A nanobody against a carrier domain

The target is a carrier domain-containing protein from Actinomycetes, possibly a single domain of it: METPDVRAVVTGTTAEVLGVDQADLHGAAALTDLPTFSSFRIVEIVERVEEELDTEVEASELTPDNLSRLDTLIALFERTLNADGVPG

The starting binder is a nanobody: DVQLVESGGGLVQPGGSLRLSCAASGFRFGLYNMSWFRQAPGKEREFIGAILSITGNIYYAVSEKGRFTISRDNSKNTLYLQMNSLRPEDTAVYYCAASTDDKPELGPSEVLYWGQGTLVTVSS

Predicted structure:
Amino acid sequence: METPDVRAVVTGTTAEVLGVDQADLHGAAALTDLPTFSSFRIVEIVERVEEELDTEVEASELTPDNLSRLDTLIALFERTLNADGVPG
Amino acid sequence: DVQLVESGGGLVQPGGSLRLSCAASGFRFGLYNMSWFRQAPGKEREFIGAILSITGNIYYAVSEKGRFTISRDNSKNTLYLQMNSLRPEDTAVYYCAASTDDKPELGPSEVLYWGQGTLVTVSS
Repeated sequence: METPDVRAVVTGTTAEVLGVDQADLHGAAALTDLPTFSSFRIVEIVERVEEELDTEVEASELTPDNLSRLDTLIALFERTLNADGVPG
Repeated sequence: DVQLVESGGGLVQPGGSLRLSCAASGFRFGLYNMSWFRQAPGKEREFIGAILSITGNIYYAVSEKGRFTISRDNSKNTLYLQMNSLRPEDTAVYYCAASTDDKPELGPSEVLYWGQGTLVTVSS
């Protein structure tokens, strides 16, 4: 069983939900700077990524710092999977 | 099943303080904007304030004049409302609410989940 590519899953899902190219996503300083960003969209992103990776983010980790930027969102899921015993 | 259960209501004298709690379950509490509303007898449900999930920004209805403080503890799935300098006009049922609408002042129609309410009575 191959280890999931967390960066690819988070980046791809985020781009799809926000309706942006991945290049535009990588170019943004924060997800909150993208015009399509909203609380509704971040809920969708997190739930889809959790489903794809078969994991669940700890309640204490659902913070503005972890959710507002692509790099911190990726790191969050890498930590979550590492805590589940899946190398991240 | 989504549940929002308010507690901490009761009878308090004018000038007193109360702390309301809202225990959340059945949804990812830390991902949702959380707010407090109240409904006095014979009146429409009115917005008190909200705390946004992504920004952490807290917004209060202008009418509260700095007497109320909203906070949340995502590790306990709990929203709080600290009420100070209470007045008889604060008598109402207080409701916890969850939404994904990012408006600073939320209307009742934008609420996704409502709590059952807790009664606060301010009287001598």

The site is largely helical. In the binder's CDR1, Arg28 forms a salt bridge with target Glu50, while Leu31 lies against target Val43, Val46, Leu62 and Leu67. From CDR2, Ile54 meets target Phe37, Ile42 and Leu67. Binder Asn33 and the CDR3 residues Thr100 and Asp102 gather around target Ser39. Numbering is sequential along each chain and follows no antibody scheme. All structures and effects on binding are computed estimates, not measurements.

The T100N mutant probably binds less strongly than the start. Binder Thr100 rests against target Ser39 and Phe40, but with asparagine the complex cannot be placed reliably. A polar amide may be a poorer neighbour for the phenyl ring than threonine's methyl group.

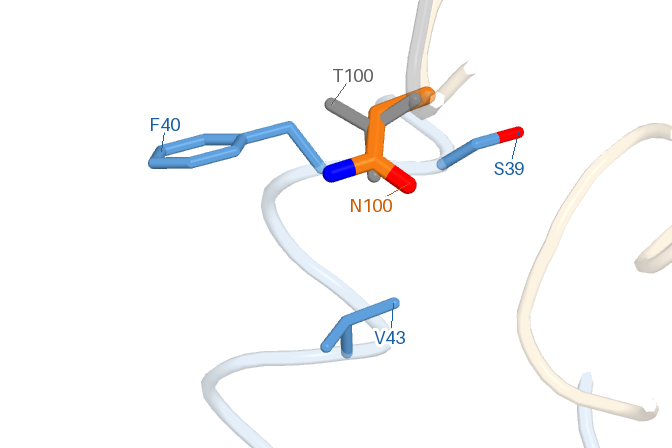
T100N near target Ser39, Phe40 and Val43, with the old side chain gray, the new one orange and target residues blue. In every panel, a dashed line is a polar contact in that particular model; the text follows the consensus of the predictions, so the two can differ.

In a word, the prediction for L31Y/T55V/G56D is worse. Binder Leu31 occupies a nonpolar patch, while Thr55 and Gly56 only graze target Pro64. The mutant has no dependable structure. Burying a tyrosine hydroxyl could be costly, though any of the changes may contribute.

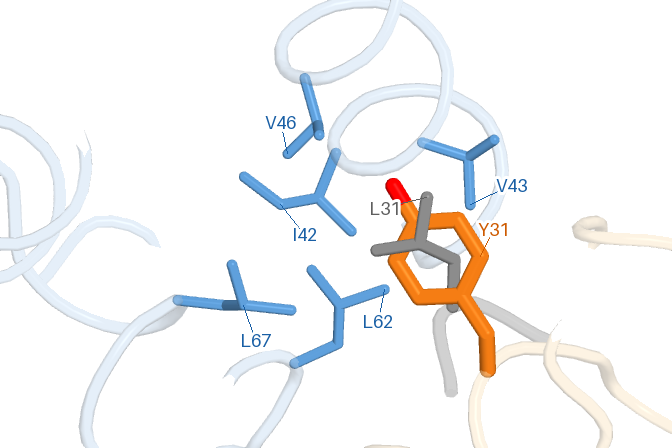
L31Y among target Val43, Val46, Leu62 and Leu67.

When introduced into this binder, Y32F/T100I is predicted to impair binding. It removes hydroxyls from binder Tyr32, beside target Val43, and binder Thr100, beside target Ser39 and Phe40. The new contacts are uncertain and do not explain the loss.

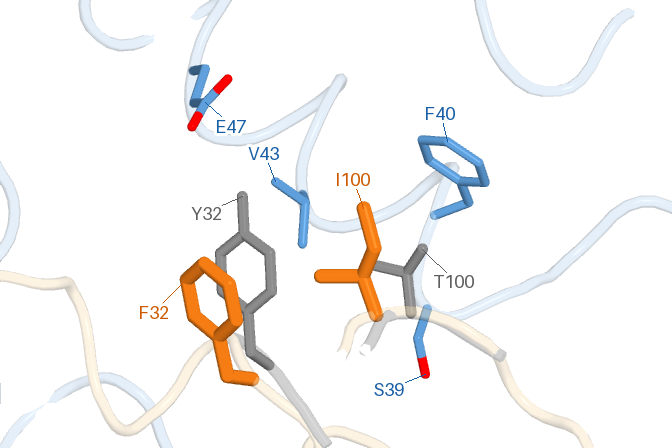
T100I and Y32F with target Ser39, Phe40, Val43 and Glu47.

The I54V mutant probably binds far more strongly, and becomes the best design so far. Valine, one carbon shorter, keeps isoleucine's contacts with target Phe37, Ile42 and Leu67 and adds Ser68. The smaller branched side chain presumably lets CDR2 settle into a tight space while still covering its nonpolar surface.

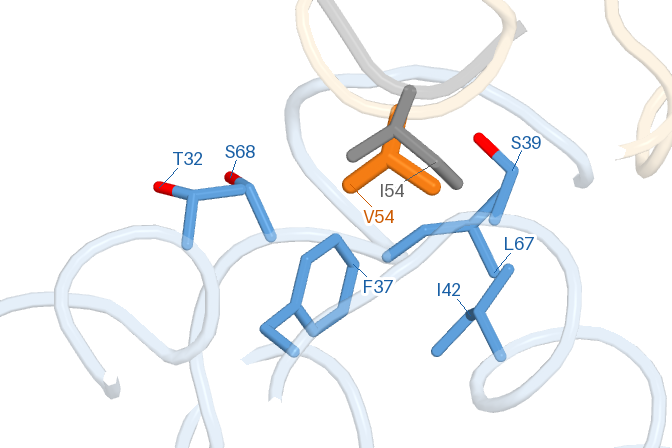
I54V beside target Phe37, Ile42, Leu67 and Ser68.

R28S/G56K: a much worse binder than the I54V design, by prediction. Besides pairing with target Glu50, binder Arg28 touches target Glu56 and hydrogen-bonds to the backbone of target Val57. No clear arrangement emerges for the mutant. Serine lacks the charge and reach for this work, though lysine near target Pro64 may also hurt.

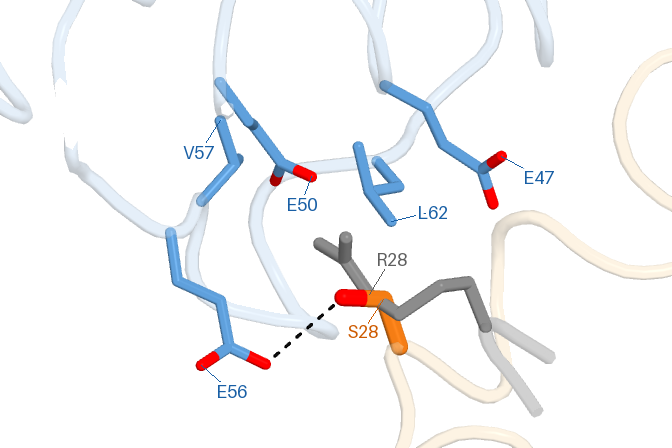
R28S with target Glu50, Glu56 and Val57.

The computed verdict on V54I/T100N/P104G is far worse, and its geometry is unresolved. It undoes the favorable valine and repeats the unfavorable asparagine, which may be explanation enough. Binder Pro104 has no lasting target contact, and the effect of replacing it is unknown.

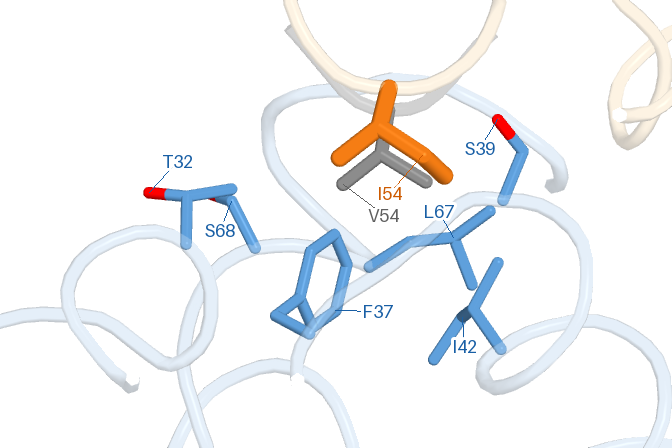
V54I beside target Phe37, Ile42, Leu67 and Ser68.

Introducing L52G/G56L is expected to weaken binding. The new Leu56 lies against target Pro64, while binder position 52 has no regular contact before or after. Elsewhere the binder gains contacts with target Thr32, Ser38 and Leu62, but its Arg28 leaves target Glu56 and its Leu31 leaves target Val43 and Leu67. Gains at the rim may not repay losses at the centre.

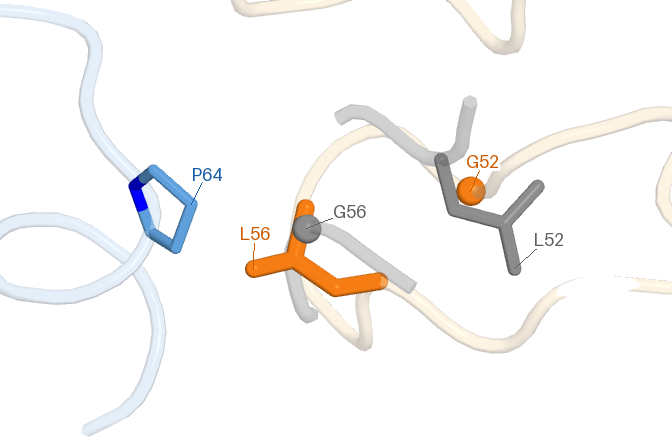
G56L and L52G with target Pro64.

The R28A/S53D mutant probably binds far less strongly. Alanine cannot form the salt bridge to target Glu50, and aspartate puts a charge where binder Ser53 skims target Ser39 and Pro64. Its placement is uncertain, but both changes make the binder more negative, which may suit this acidic target poorly.

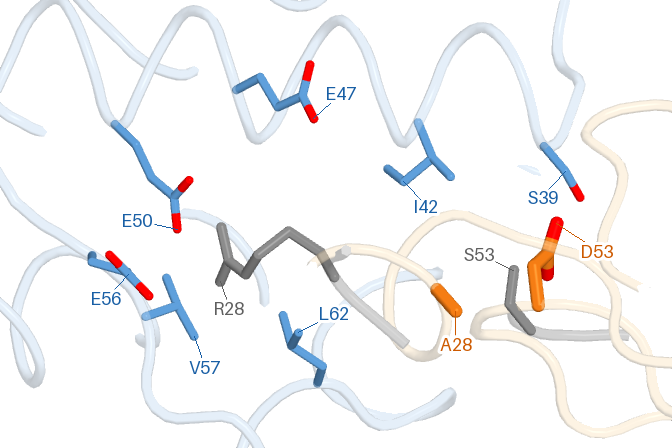
R28A and S53D, laid onto the earlier design's pose, with target Ser39, Ile42, Glu50 and Val57.

Y32F/V54Y/G56A: a much worse binder in the model. Binder Phe32 loses the contact tyrosine made with target Val43. Binder Tyr54 keeps target Phe37 but trades Ile42, Leu67 and Ser68 for Thr32 and Ser39, suggesting that the ring is too large for valine's place. Binder Ala56, like glycine, only brushes target Pro64.

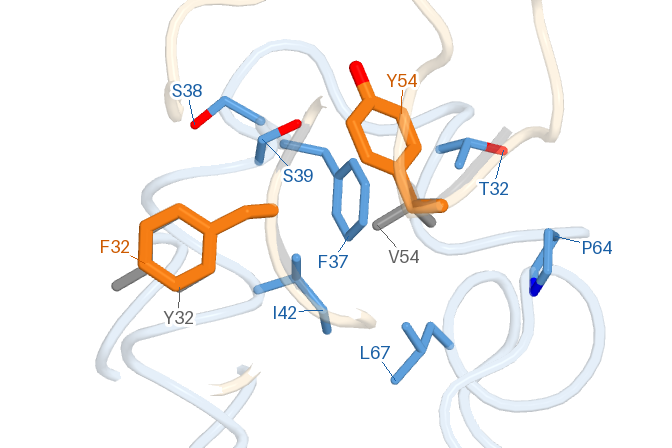
V54Y and Y32F with target Thr32, Phe37, Ser39 and Leu67.

Summed up in a word, G56L/I58T/D101T is predicted to be worse. Binder positions 58 and 101 make no persistent target contact in either form. Binder Leu56 again reaches target Pro64, and the same shifts follow as with L52G/G56L, including the retreat of binder Leu31 from target Val43 and Leu67. The shared leucine may drive them, but neither mutant isolates it.

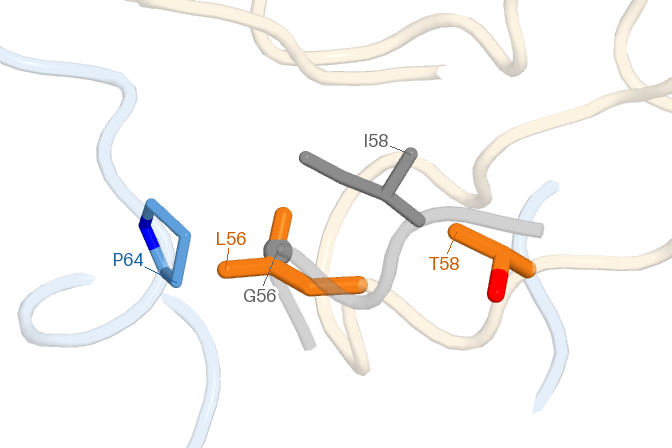
G56L and I58T with target Pro64.

In this binder, R28I/T100Q is predicted to impair binding severely. Isoleucine offers target Glu50 no charge, and glutamine brings an amide to the position beside target Phe40, as asparagine did. Both are plausible costs, though there is no trustworthy structure to separate them.

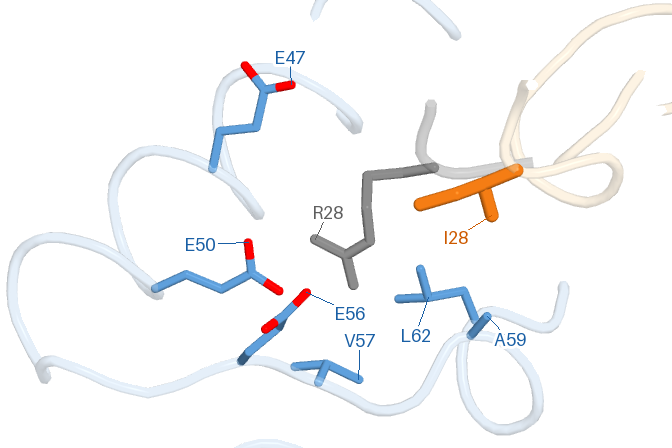
R28I with target Glu50, Glu56, Val57 and Leu62.

The G30Y/V54A/T100I mutant probably binds much more weakly. Binder Gly30 sits at the edge of target Leu62 and Leu67, where a ring might not fit, and alanine may underfill the space by target Phe37. The new contacts are undetermined, as is the role of isoleucine.

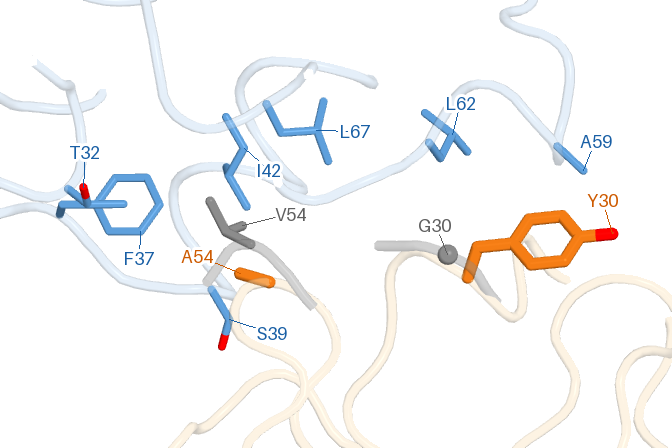
V54A and G30Y with target Phe37, Ile42, Leu62 and Leu67.

L31F: a worse binder, as modelled. Phenylalanine retains target Val43, Val46 and Leu62 but exchanges Leu67 for Glu47. Although some neighbouring contacts are gained, binder Tyr32 loses target Val43, and binder Asn33 loses its hydrogen bond to target Ser39. The ring seems to displace its neighbours, so shape matters here as well as nonpolar character.

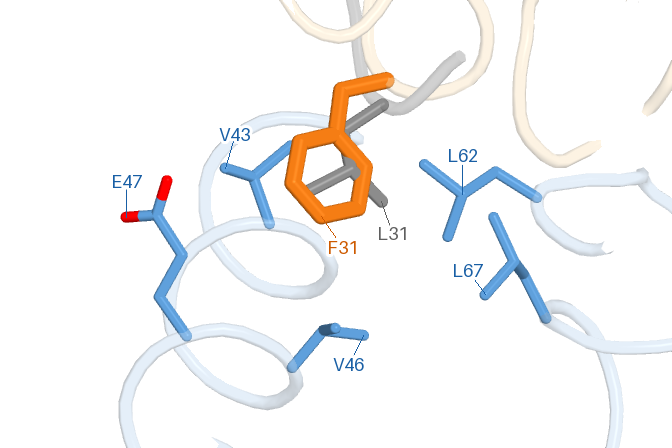
L31F among target Val43, Val46, Glu47, Leu62 and Leu67.

For R28K/Y32R, the prediction is far worse. Lysine preserves the charge facing target Glu50, while arginine replaces an aromatic contact on target Val43 with a charged group. The second change looks the harsher, but the mutant yields no reliable arrangement to confirm this.

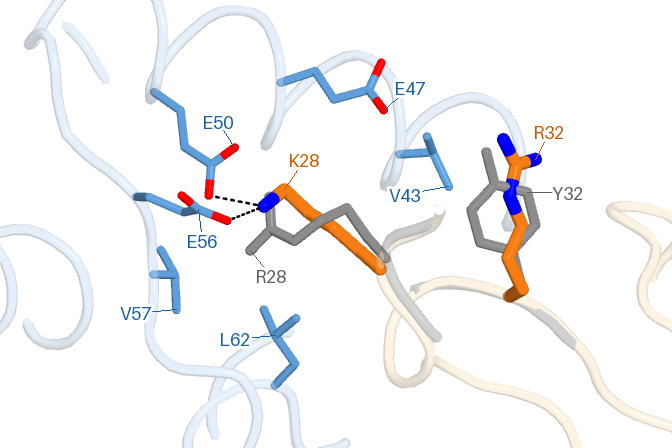
R28K and Y32R with target Val43, Glu47 and Glu50.

When introduced, R28K/G56L/G107P is predicted to improve binding, and all three changes join Val54 in the best design so far. Binder Lys28 keeps the salt bridge to target Glu50 and the contact with Glu56, giving up the Val57 hydrogen bond but reaching Leu62. Binder Leu56 meets target Pro64, this time at no cost to binder Leu31, although packing is lost at target Ser39 and Ser60. Binder Pro107 has no sustained target contact and may stiffen CDR3. No single change can take the credit.

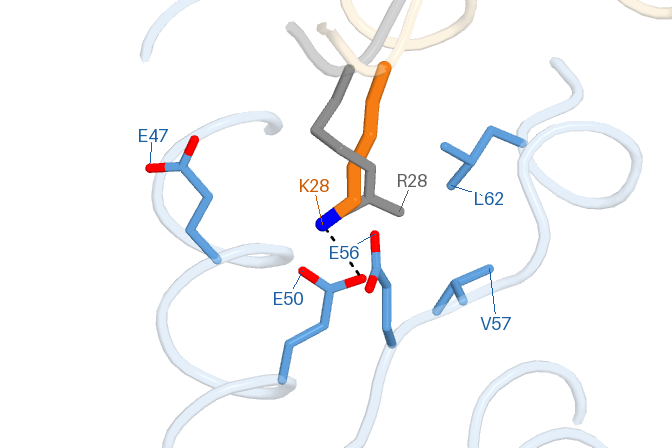
R28K with target Glu50, Glu56, Val57 and Leu62.

The G30I/L56W/T100W mutant probably binds far less strongly than this new best. It enlarges binder residues facing target Leu62, Pro64 and Phe40, respectively. Crowding is a reasonable guess, though the complex is too uncertain to locate it.

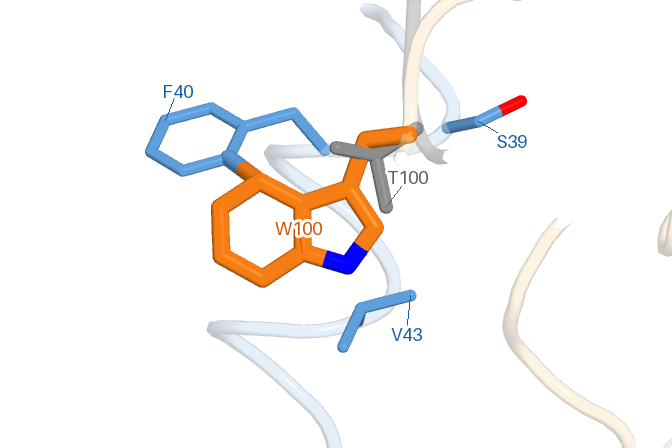
T100W near target Ser39, Phe40 and Val43.

Y32V/V54M/T100Y: by prediction, a much worse binder. It shrinks the side chain on target Val43, lengthens the one by target Phe37 and Ile42, and adds a ring near target Phe40. No definite structure results, but the loss is consistent with limited room at binder position 54.

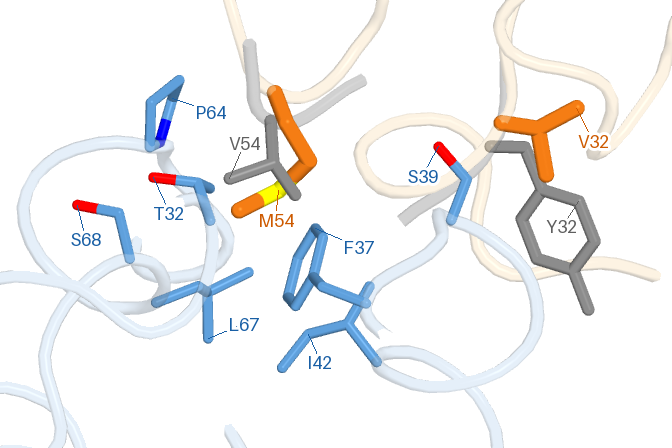
V54M and Y32V with target Phe37, Ile42, Leu67 and Ser68.

In a word, the prediction for K28R/T100L is better, and both changes are carried forward. Binder Arg28 keeps target Glu50 and Leu62, leaves Glu56 and regains the hydrogen bond to the Val57 backbone. Where binder Thr100 met only target Phe40, leucine spans target Ser39, Phe40 and Val43. Binder Asp102 gains target Ser38, while binder Leu31 loses target Val46 and Leu67, and binder Tyr32 loses target Val43. The restored bond and broader CDR3 packing may together outweigh those losses.

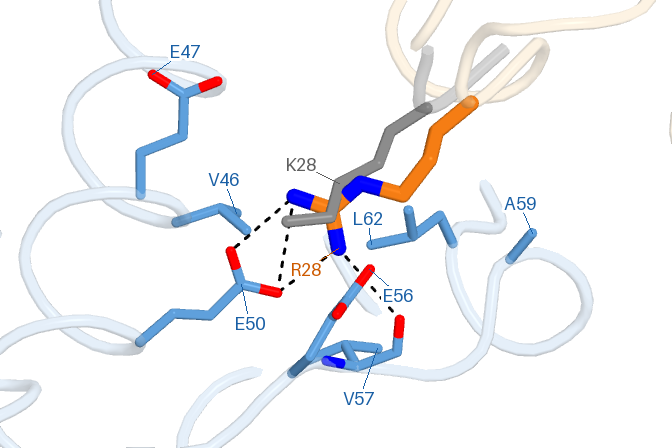
K28R with target Glu50, Glu56, Val57 and Leu62.

Introducing T55G is expected to impair binding greatly. In the best design so far, binder Thr55 rests against target Thr32, which glycine hardly reaches. That contact seems small for so large an effect, and glycine may also loosen the loop carrying binder Val54 and Leu56.

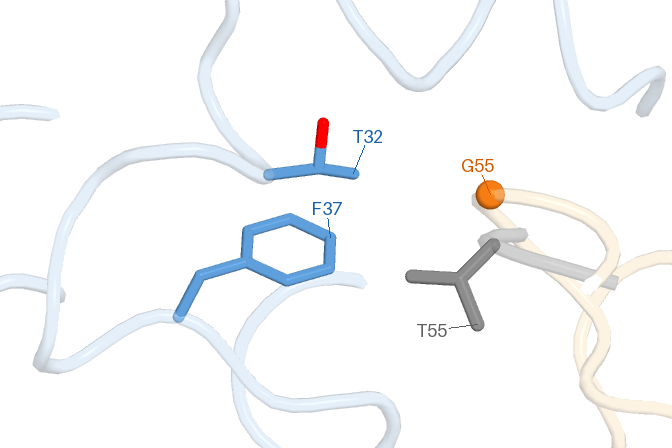
T55G with target Thr32 and Phe37.

The best design overall carries I54V/G56L/T100L/G107P, with arginine back at position 28. It is predicted to bind far better than the start, through a confidently modelled interface. Its sequence is: DVQLVESGGGLVQPGGSLRLSCAASGFRFGLYNMSWFRQAPGKEREFIGAILSVTLNIYYAVSEKGRFTISRDNSKNTLYLQMNSLRPEDTAVYYCAASLDDKPELPPSEVLYWGQGTLVTVSS

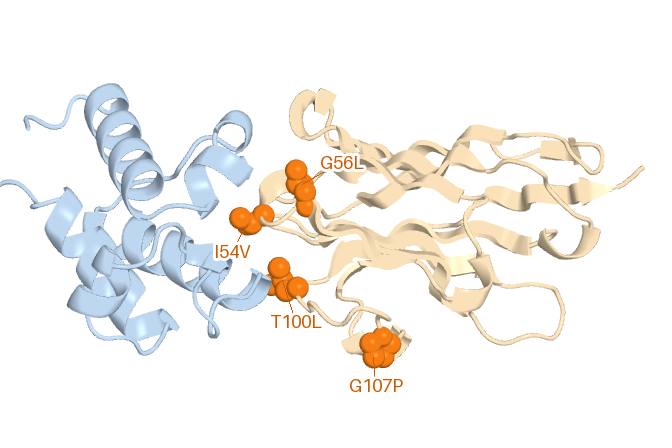
The final complex, with the target pale blue, the binder pale orange and side chains that differ from the start as orange spheres.

The predictions favor a long, positive side chain at binder position 28 to pair with target Glu50, with arginine also reaching the target backbone. On the nonpolar surface they favor aliphatic binder residues of matched size: Leu31 against target Val43 and Leu62, and above all compact Val54 against target Phe37 and Leu67. Binder Thr55 is worth keeping beside target Thr32, and binder Asn33 and Asp102 supply hydrogen bonds to target Ser39. Binder Leu100 at target Phe40, binder Leu56 at target Pro64 and binder Pro107 are supported only in combination with other changes.

The predictions argue against removing the charge at binder position 28, placing rings at 31, going larger than valine at 54, using glycine at 55 or putting an amide at 100. Replacing binder Gly30 or Tyr32, or placing a ring at 100, also accompanies weaker predicted binding, though always alongside other changes.